# Side-chain recognition between a minibinder and an ABM domain-containing protein

The starting design is a helical minibinder of 91 residues that rests its first two helices against an ABM domain-containing protein from Alphaproteobacteria. All structures and binding effects here are computed, not measured, and may be mistaken.

Target sequence: MTQEIVVVNFYALRDADGFERALKSLVPRVRLQGHPGLKSYRFFGSGPKERRLVAIYDGPEAWVGHHDLIMGWQEMVALRAAARLARVDLYGPLTPPMRDWIDQMGLGNKVRHQGEAIAGFRR

Starting design: DLAVRVAALWYALHGILRRLKRFARTGGEEMKRIAREFDKINRKLARLNSAYMDSEDPEEKRRLLEAMIKVIREMVAFIAKHVPEELPALN

Computed backbone of the complex, before any changes:
């Protein structure tokens, strides 16, 4: 509803095999040990050197909590070594705690707020 | 490798920053000042990291990594001086 957050992260690959290895360890860990408010976490290919993450969060607190939880994980460090984060398209509310997190990580020039939902549903 | 260790350490320092800002919301002026000053140092590191991750030049990346290490040392010294109880979080 109005609190849900959807993000699309765009990755430019440095090392396609390394990225795949990182995903094979990262995704199961996020599923089993991740933040309960992260409801969907799926990676897609769109070209030989491009990958996309589509993630869905219950709300702003889950977005912040997820990132606080996983940013120091070895699996995330490995993922960032294999690809450059080029852009984040963020749909939903963008609250002050989220903006603080983005600024503290130096991601202000990567995150594009796409606005809040004006209609829709999720089953 | 050294870049991976630097990244891991910065994420731990970022976690400390987040805790200090939470304490500062209900804390006195000294805690608020400490959080602001640590945040200023962290912003230097965040900009260096962004440049490091975007660079395609190995020599530039090396210079940026060295600069990041210097800022990390400044952040650790700040913690040791003002909030030494946070030092274990850097293991």
């Amino acid at each position: 509803m109005t609190q849900e957050i959807v993000v699309v992260n765009f990755y430019a690959l440095r090392d396609a095999d390394g990225f795949e290895r990182a995903l094979k360890s990262l995704v199961p860990r996020v599923r089993l040990q991740g933040h309960p408010g992260l409801k969907s976490y799926r990676f897609f290919g769109s070209g030989p050197k491009e990958r996309r993450l589509v993630a869905i969060y219950d709300g702003p607190e889950a977005w912040v909590g997820h990132h606080d939880l996983i940013m120091g994980w070895q699996e995330m460090v490995a993922l960032r070594a294999a690809a450059r984060l080029a852009r984040v398209d963020l749909y939903g509310p963008l609250t002050p705690p989220m903006r603080d997190w983005i600024d503290q990580m130096g991601l202000g020039n990567k995150v594009r707020h796409q606005g809040e939902a004006i209609a829709g549903f999720r089953r | 490798d050294l870049a991976v260790r630097v990244a891991a350490l910065w994420y731990a320092l970022h976690g400390i920053l987040r805790r200090l800002k939470r304490f500062a919301r209900t804390g006195g002026e000294e805690m608020k000042r400490i959080a602001r000053e640590f945040d200023k140092i962290n912003r230097k590191l965040a900009r260096l990291n962004s440049a490091y991750m975007d660079s395609e030049d190995p020599e530039e990346k090396r210079r940026l990594l060295e600069a990041m290490i210097k800022v990390i040392r400044e952040m650790v010294a700040f913690i040791a001086k003002h909030v030494p109880e946070e030092l274990p979080a850097l293991n």

On the binder's first helix, Val4 meets target Val77, and Tyr11 lies against target Met71, Gly72, Val77, Arg80 and Met105. Binder Trp10, His14 and Leu17 gather around target Gln104 and Met105, while binder Arg18 reaches target Asp68 and Trp101. On the second helix, Asn42 and Ala46 face target Gln104 and Met105, and Met53 and Asp54 meet a basic region formed by target Arg14, Arg80, Arg84 and Lys110.

Each round makes an edit to the parent, the best design so far, and is judged against it. The starting design is the first parent.

1. Binder aspartate 54, on the second helix, is changed to alanine. The aspartate lies against target Arg84 and forms a salt bridge with target Lys110. The edit is predicted to be severely damaging. The variant cannot be placed reliably on the target, so its contacts are unknown, but a methyl group has no charge to offer these basic residues, which probably accounts for the loss.

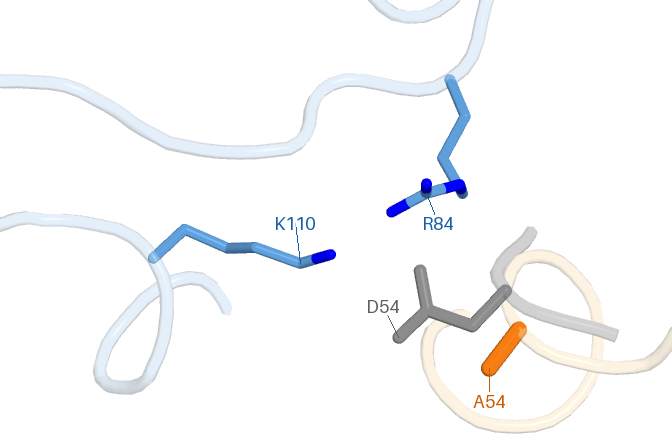
Aspartate 54 to alanine is shown near target Arg84 and Lys110, with the variant laid onto the parent's pose, the old side chain gray, the new one orange and target residues blue. Here and below, any dashes link polar atoms that lie close in one sampled model; only those that persist from model to model count as bonds in the text.

2. Aspartate 54, the binder's partner for target Arg84 and Lys110, is changed to asparagine. The predicted effect is strongly negative, and no dependable model of the complex emerges. Asparagine has nearly the size and shape of aspartate and can still form hydrogen bonds, which suggests that the negative charge itself is what matters.

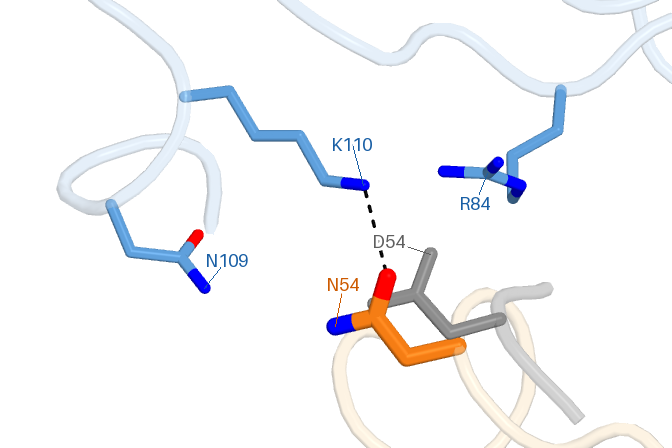
Aspartate 54 to asparagine is shown with target Arg84, Asn109 and Lys110.

3. Near the start of the binder's first helix, valine 4, which touches target Val77, is changed to isoleucine. The edit is predicted to be tolerated, with no clear gain, and the parent stays. Isoleucine touches the same target valine, and its extra carbon apparently adds little to this hydrophobic contact.

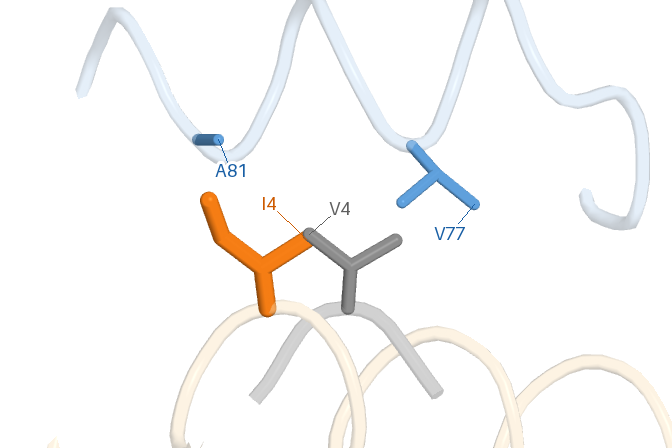
Valine 4 to isoleucine is shown with target Val77 and Ala81.

4. Binder arginine 18, on the first helix, is changed to glutamine. The arginine rests against target Asp68 and Trp101 and forms a salt bridge with the aspartate. Here the predicted effect is negative. The variant's position on the target is uncertain, but a shorter, neutral side chain cannot make the salt bridge, and that is a likely cause.

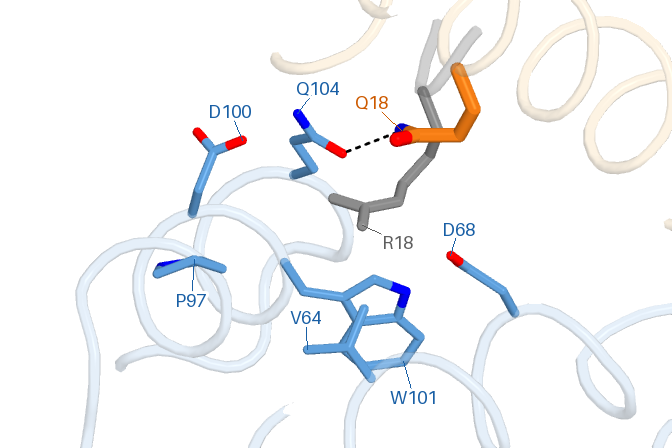
Arginine 18 to glutamine is shown with target residues including Asp68, Trp101 and Gln104.

5. On the binder's second helix, methionine 53 is changed to leucine. The methionine contacts target Arg80, and its backbone accepts a hydrogen bond from target Arg14. The predicted effect is neutral, so the edit is not carried forward. Leucine keeps the backbone bond but loses the Arg80 contact. Elsewhere, binder Glu56 gains a salt bridge with target Arg14, and binder Arg18 leaves target Trp101. These changes may offset one another, or each may count for little.

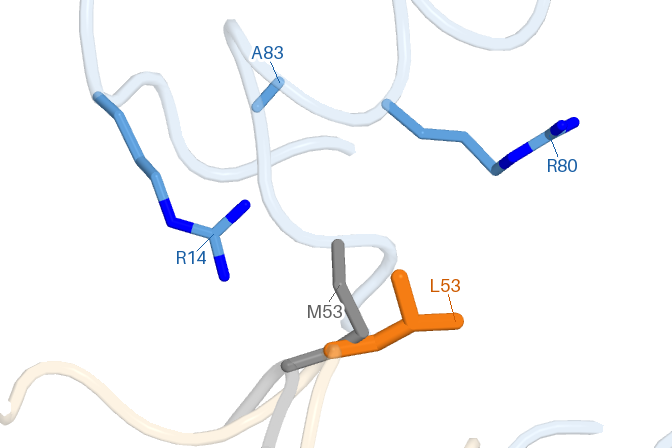
Methionine 53 to leucine is shown with target Arg14, Arg80 and Ala83.

6. Binder leucine 17, which leans on target Gln104 from the first helix, is changed to glutamine. This edit is predicted to be tolerated, without displacing the parent. Glutamine keeps the contact, so a purely hydrophobic side chain seems unnecessary here. Binder Lys21 gains a salt bridge with target Asp100, and binder Ser50 meets target Gly106 and hydrogen-bonds to its backbone. In exchange, binder Arg18 loses contact with target Trp101, and binder Asn42 loses its bond to the backbone of target Gln104.

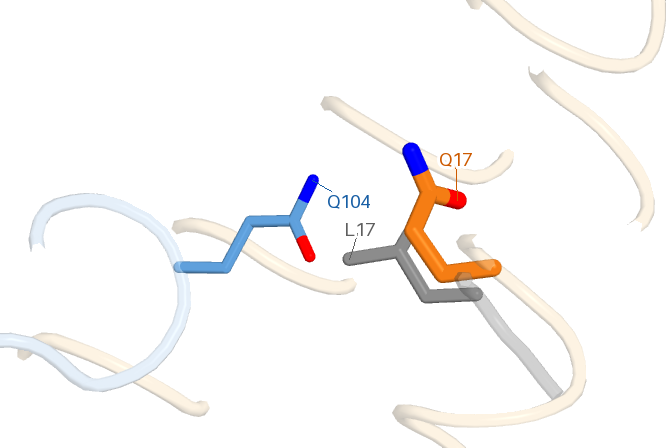
Leucine 17 to glutamine is shown with target Gln104.

7. Binder arginine 18, which pairs with target Asp68 and touches target Trp101, is changed to isoleucine. A large negative effect is predicted, and the modelling settles on no convincing arrangement. Isoleucine is short, branched and nonpolar, and would probably leave the target's carboxylate without a polar partner.

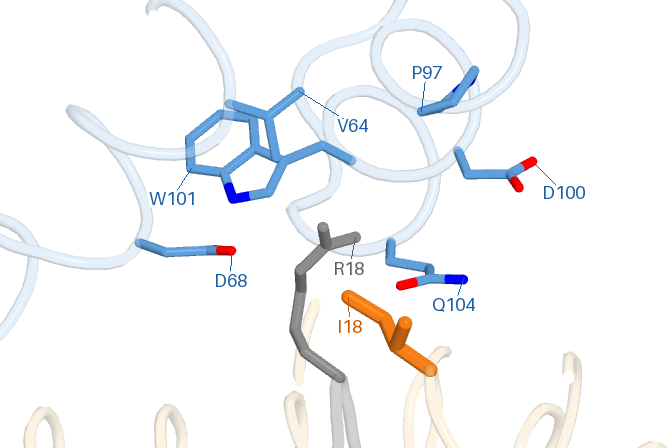
Arginine 18 to isoleucine is shown with target residues including Val64, Asp68 and Trp101.

8. This round changes binder arginine 18 to asparagine, again opposite target Asp68 and Trp101. The edit is predicted to be damaging, and the new contacts cannot be assigned with confidence. Like glutamine, asparagine costs less than isoleucine, perhaps because an amide retains some of arginine's ability to donate hydrogen bonds.

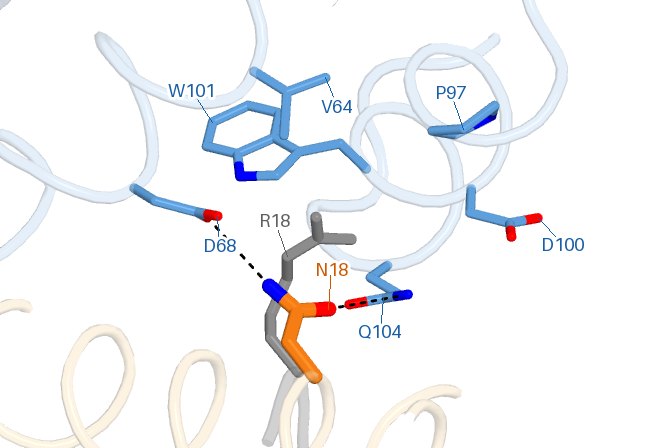
Arginine 18 to asparagine is shown with target residues including Asp68, Trp101 and Gln104.

9. Binder arginine 18 is changed to glutamate, at the site of its contacts with target Asp68 and Trp101. The predicted effect is strongly negative. There is no trustworthy structure to inspect, but reversing the charge would replace attraction to Asp68 with repulsion, to which nearby target Asp100 may add.

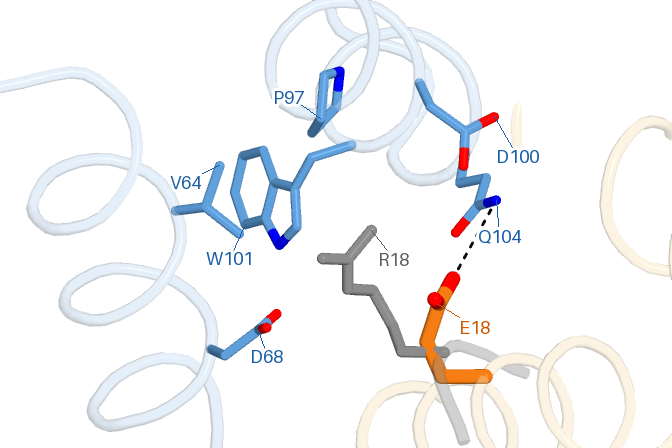
Arginine 18 to glutamate is shown with target residues including Asp68, Asp100 and Trp101.

10. Binder methionine 53, which touches target Arg80 and bonds through its backbone to target Arg14, is changed to glutamate. The edit is predicted to be advantageous, and the variant becomes the parent. Glu53 only grazes target Arg14 and Arg84, while binder Arg18 fits less closely against target Asp68 but keeps its salt bridge. These contacts do not explain the gain. A plausible reason is longer-range attraction between the new carboxylate and the target's basic region, which neither methionine nor leucine provides.

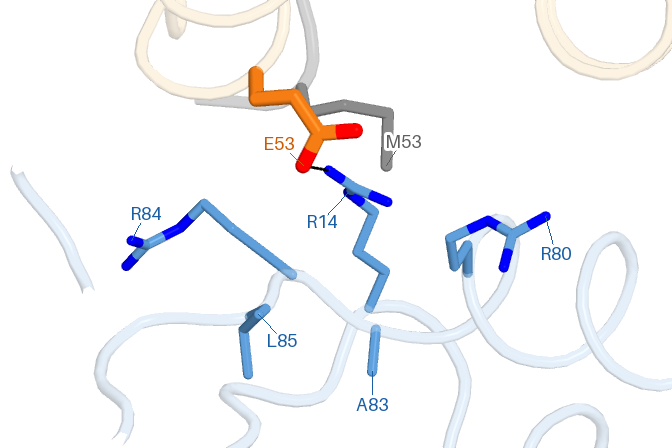
Methionine 53 to glutamate is shown with target residues including Arg14, Arg80 and Arg84.

11. In the parent that now carries Glu53, leucine 17, a neighbor of target Gln104, is changed to valine. The predicted effect is negative. Valine still touches Gln104, but binder Tyr11 loses contact with target Val77. Valine is shorter than leucine or glutamine and branches next to the backbone, which suits a helix less well, so it may alter how the first helix sits.

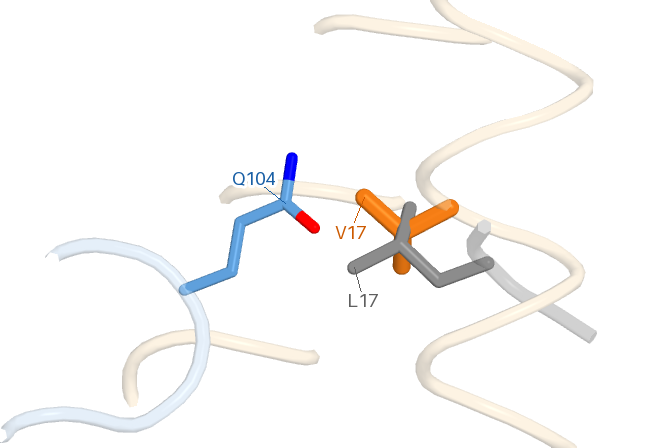
Leucine 17 to valine is shown with target Gln104.

12. Binder valine 4, in contact with target Val77, is changed to glutamine. Essentially no change in binding is predicted, and valine is retained. Glutamine also lies against Val77. With valine, isoleucine and glutamine faring alike, this position appears to make few chemical demands.

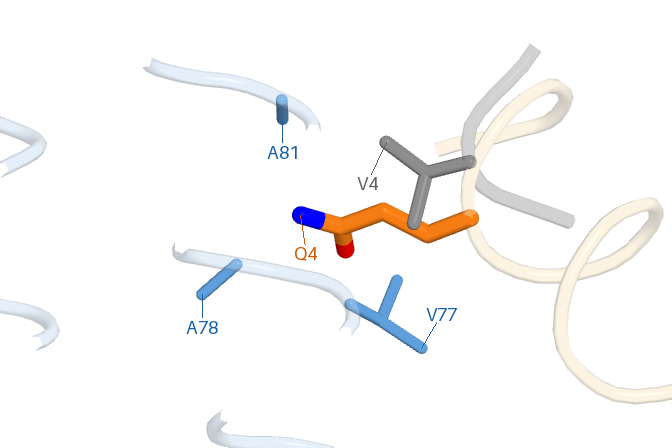
Valine 4 to glutamine is shown with target Val77, Ala78 and Ala81.

13. Lysine 21, on the binder's first helix, is changed to serine. The lysine makes only glancing contact with target Asp100 and Gln104. The edit is predicted to be tolerated, and the parent is unchanged. Serine just brushes Gln104, and the lysine probably contributes too little in this parent for its removal to matter.

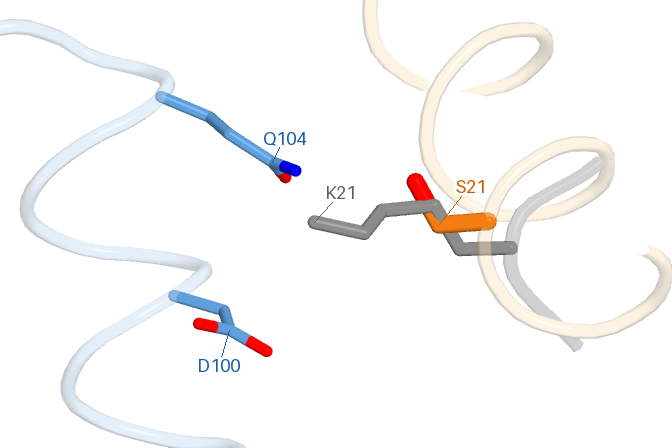
Lysine 21 to serine is shown with target Asp100 and Gln104.

14. Binder asparagine 42, which hydrogen-bonds from the second helix to the backbone of target Gln104, is changed to glutamine. The edit is predicted to be damaging. Glutamine makes the same bond, so the contacts leave the result unexplained. One possibility is that the longer side chain gives up more freedom of movement to hold its amide in place.

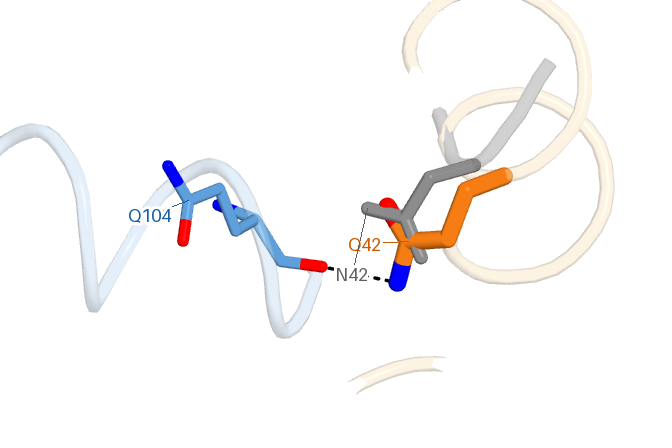
Asparagine 42 to glutamine is shown with target Gln104.

15. Binder arginine 18 is changed to tyrosine. In this parent the arginine still forms a salt bridge with target Asp68 and rests on target Trp101. The edit is predicted to be severely damaging, and the binder's placement is left unresolved. A rigid, uncharged ring probably fits poorly here, and its hydroxyl seems no substitute for arginine's charged tip.

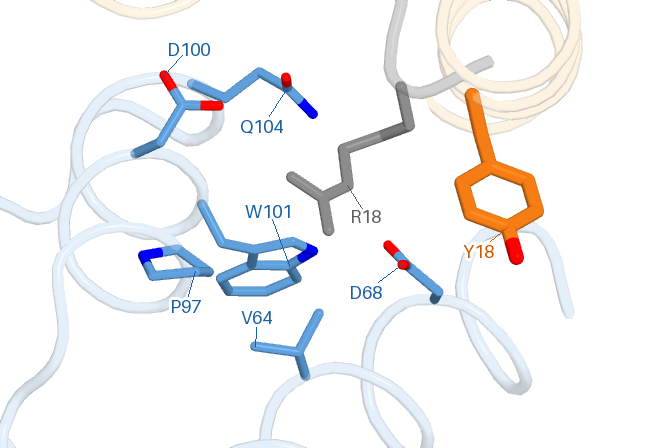
Arginine 18 to tyrosine is shown with target residues including Asp68, Trp101 and Gln104.

16. On the binder's first helix, histidine 14 is changed to phenylalanine. The histidine sits against target Trp101, Gln104 and Met105 and hydrogen-bonds to Gln104. The predicted effect is strongly positive, and Phe14 joins Glu53 in the new parent. Phenylalanine touches the same residues without the hydrogen bond. Binder Arg18 now bonds to target Gln104, and binder Arg43 comes against target Asp103. The nonpolar ring likely suits the tryptophan and methionine better than histidine does, while Arg18 may make up for the lost bond.

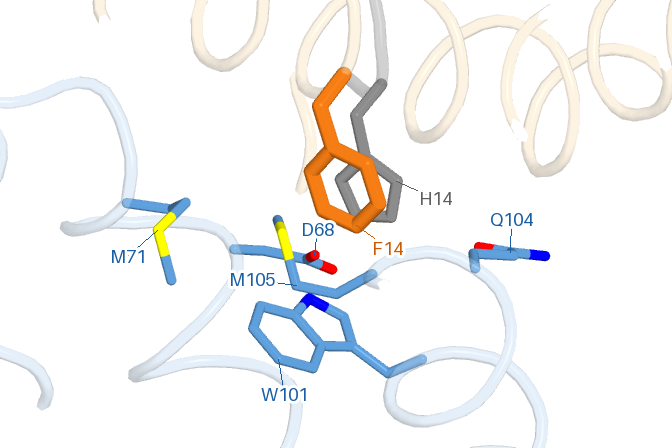
Histidine 14 to phenylalanine is shown with target residues including Trp101, Gln104 and Met105.

17. Binder alanine 7, a first-helix residue with no consistent target contact, is changed to leucine. The edit is predicted to be advantageous and is kept. Leucine reaches target Arg80. The stem of an arginine offers nonpolar surface, and the larger side chain probably helps by covering some that alanine cannot reach.

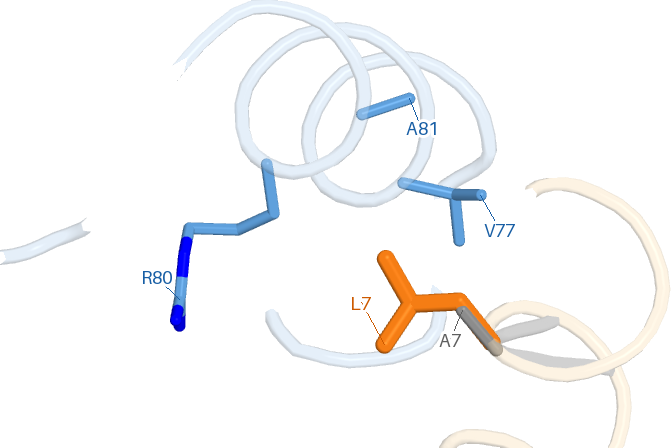
Alanine 7 to leucine is shown with target Val77, Arg80 and Ala81.

The best design of the series combines methionine 53 to glutamate, histidine 14 to phenylalanine and alanine 7 to leucine. Relative to the starting design, their joint predicted effect is strongly positive.

Final design: DLAVRVLALWYALFGILRRLKRFARTGGEEMKRIAREFDKINRKLARLNSAYEDSEDPEEKRRLLEAMIKVIREMVAFIAKHVPEELPALN

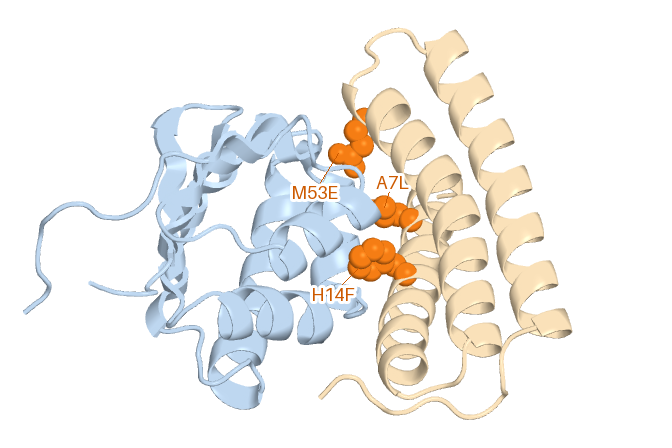
The whole final complex is shown with the target pale blue, the binder pale orange and the side chains that differ from the start as orange spheres.

The final interface is modelled with confidence. Target Arg80 meets binder Leu7, hydrogen-bonds to binder Tyr11 and forms a salt bridge with binder Glu53, a pairing not seen when that glutamate first enters. Binder Asp54 forms salt bridges with target Arg84 and Lys110. Binder Trp10, Tyr11 and Phe14 cluster on target Met105, although Trp10 and Tyr11 are never varied and their contribution is only inferred.

For this target, the predictions favor a largely hydrophobic center flanked by complementary charges. In the center, they favor a nonpolar aromatic ring at binder position 14, against target Trp101 and Met105, and a side chain such as leucine at position 7, long enough to reach target Arg80. On one flank they favor arginine at binder position 18, opposite target Asp68, and on the other, carboxylates at positions 53 and 54, opposite the basic region. Binder positions 4 and 21 accept the substitutions tried, and position 17 accepts leucine or glutamine. The predictions weigh against valine at 17 and against lengthening Asn42 to glutamine. They disfavor every replacement tried for Arg18, especially the nonpolar, aromatic and acidic ones, and they strongly disfavor removing the charge from Asp54.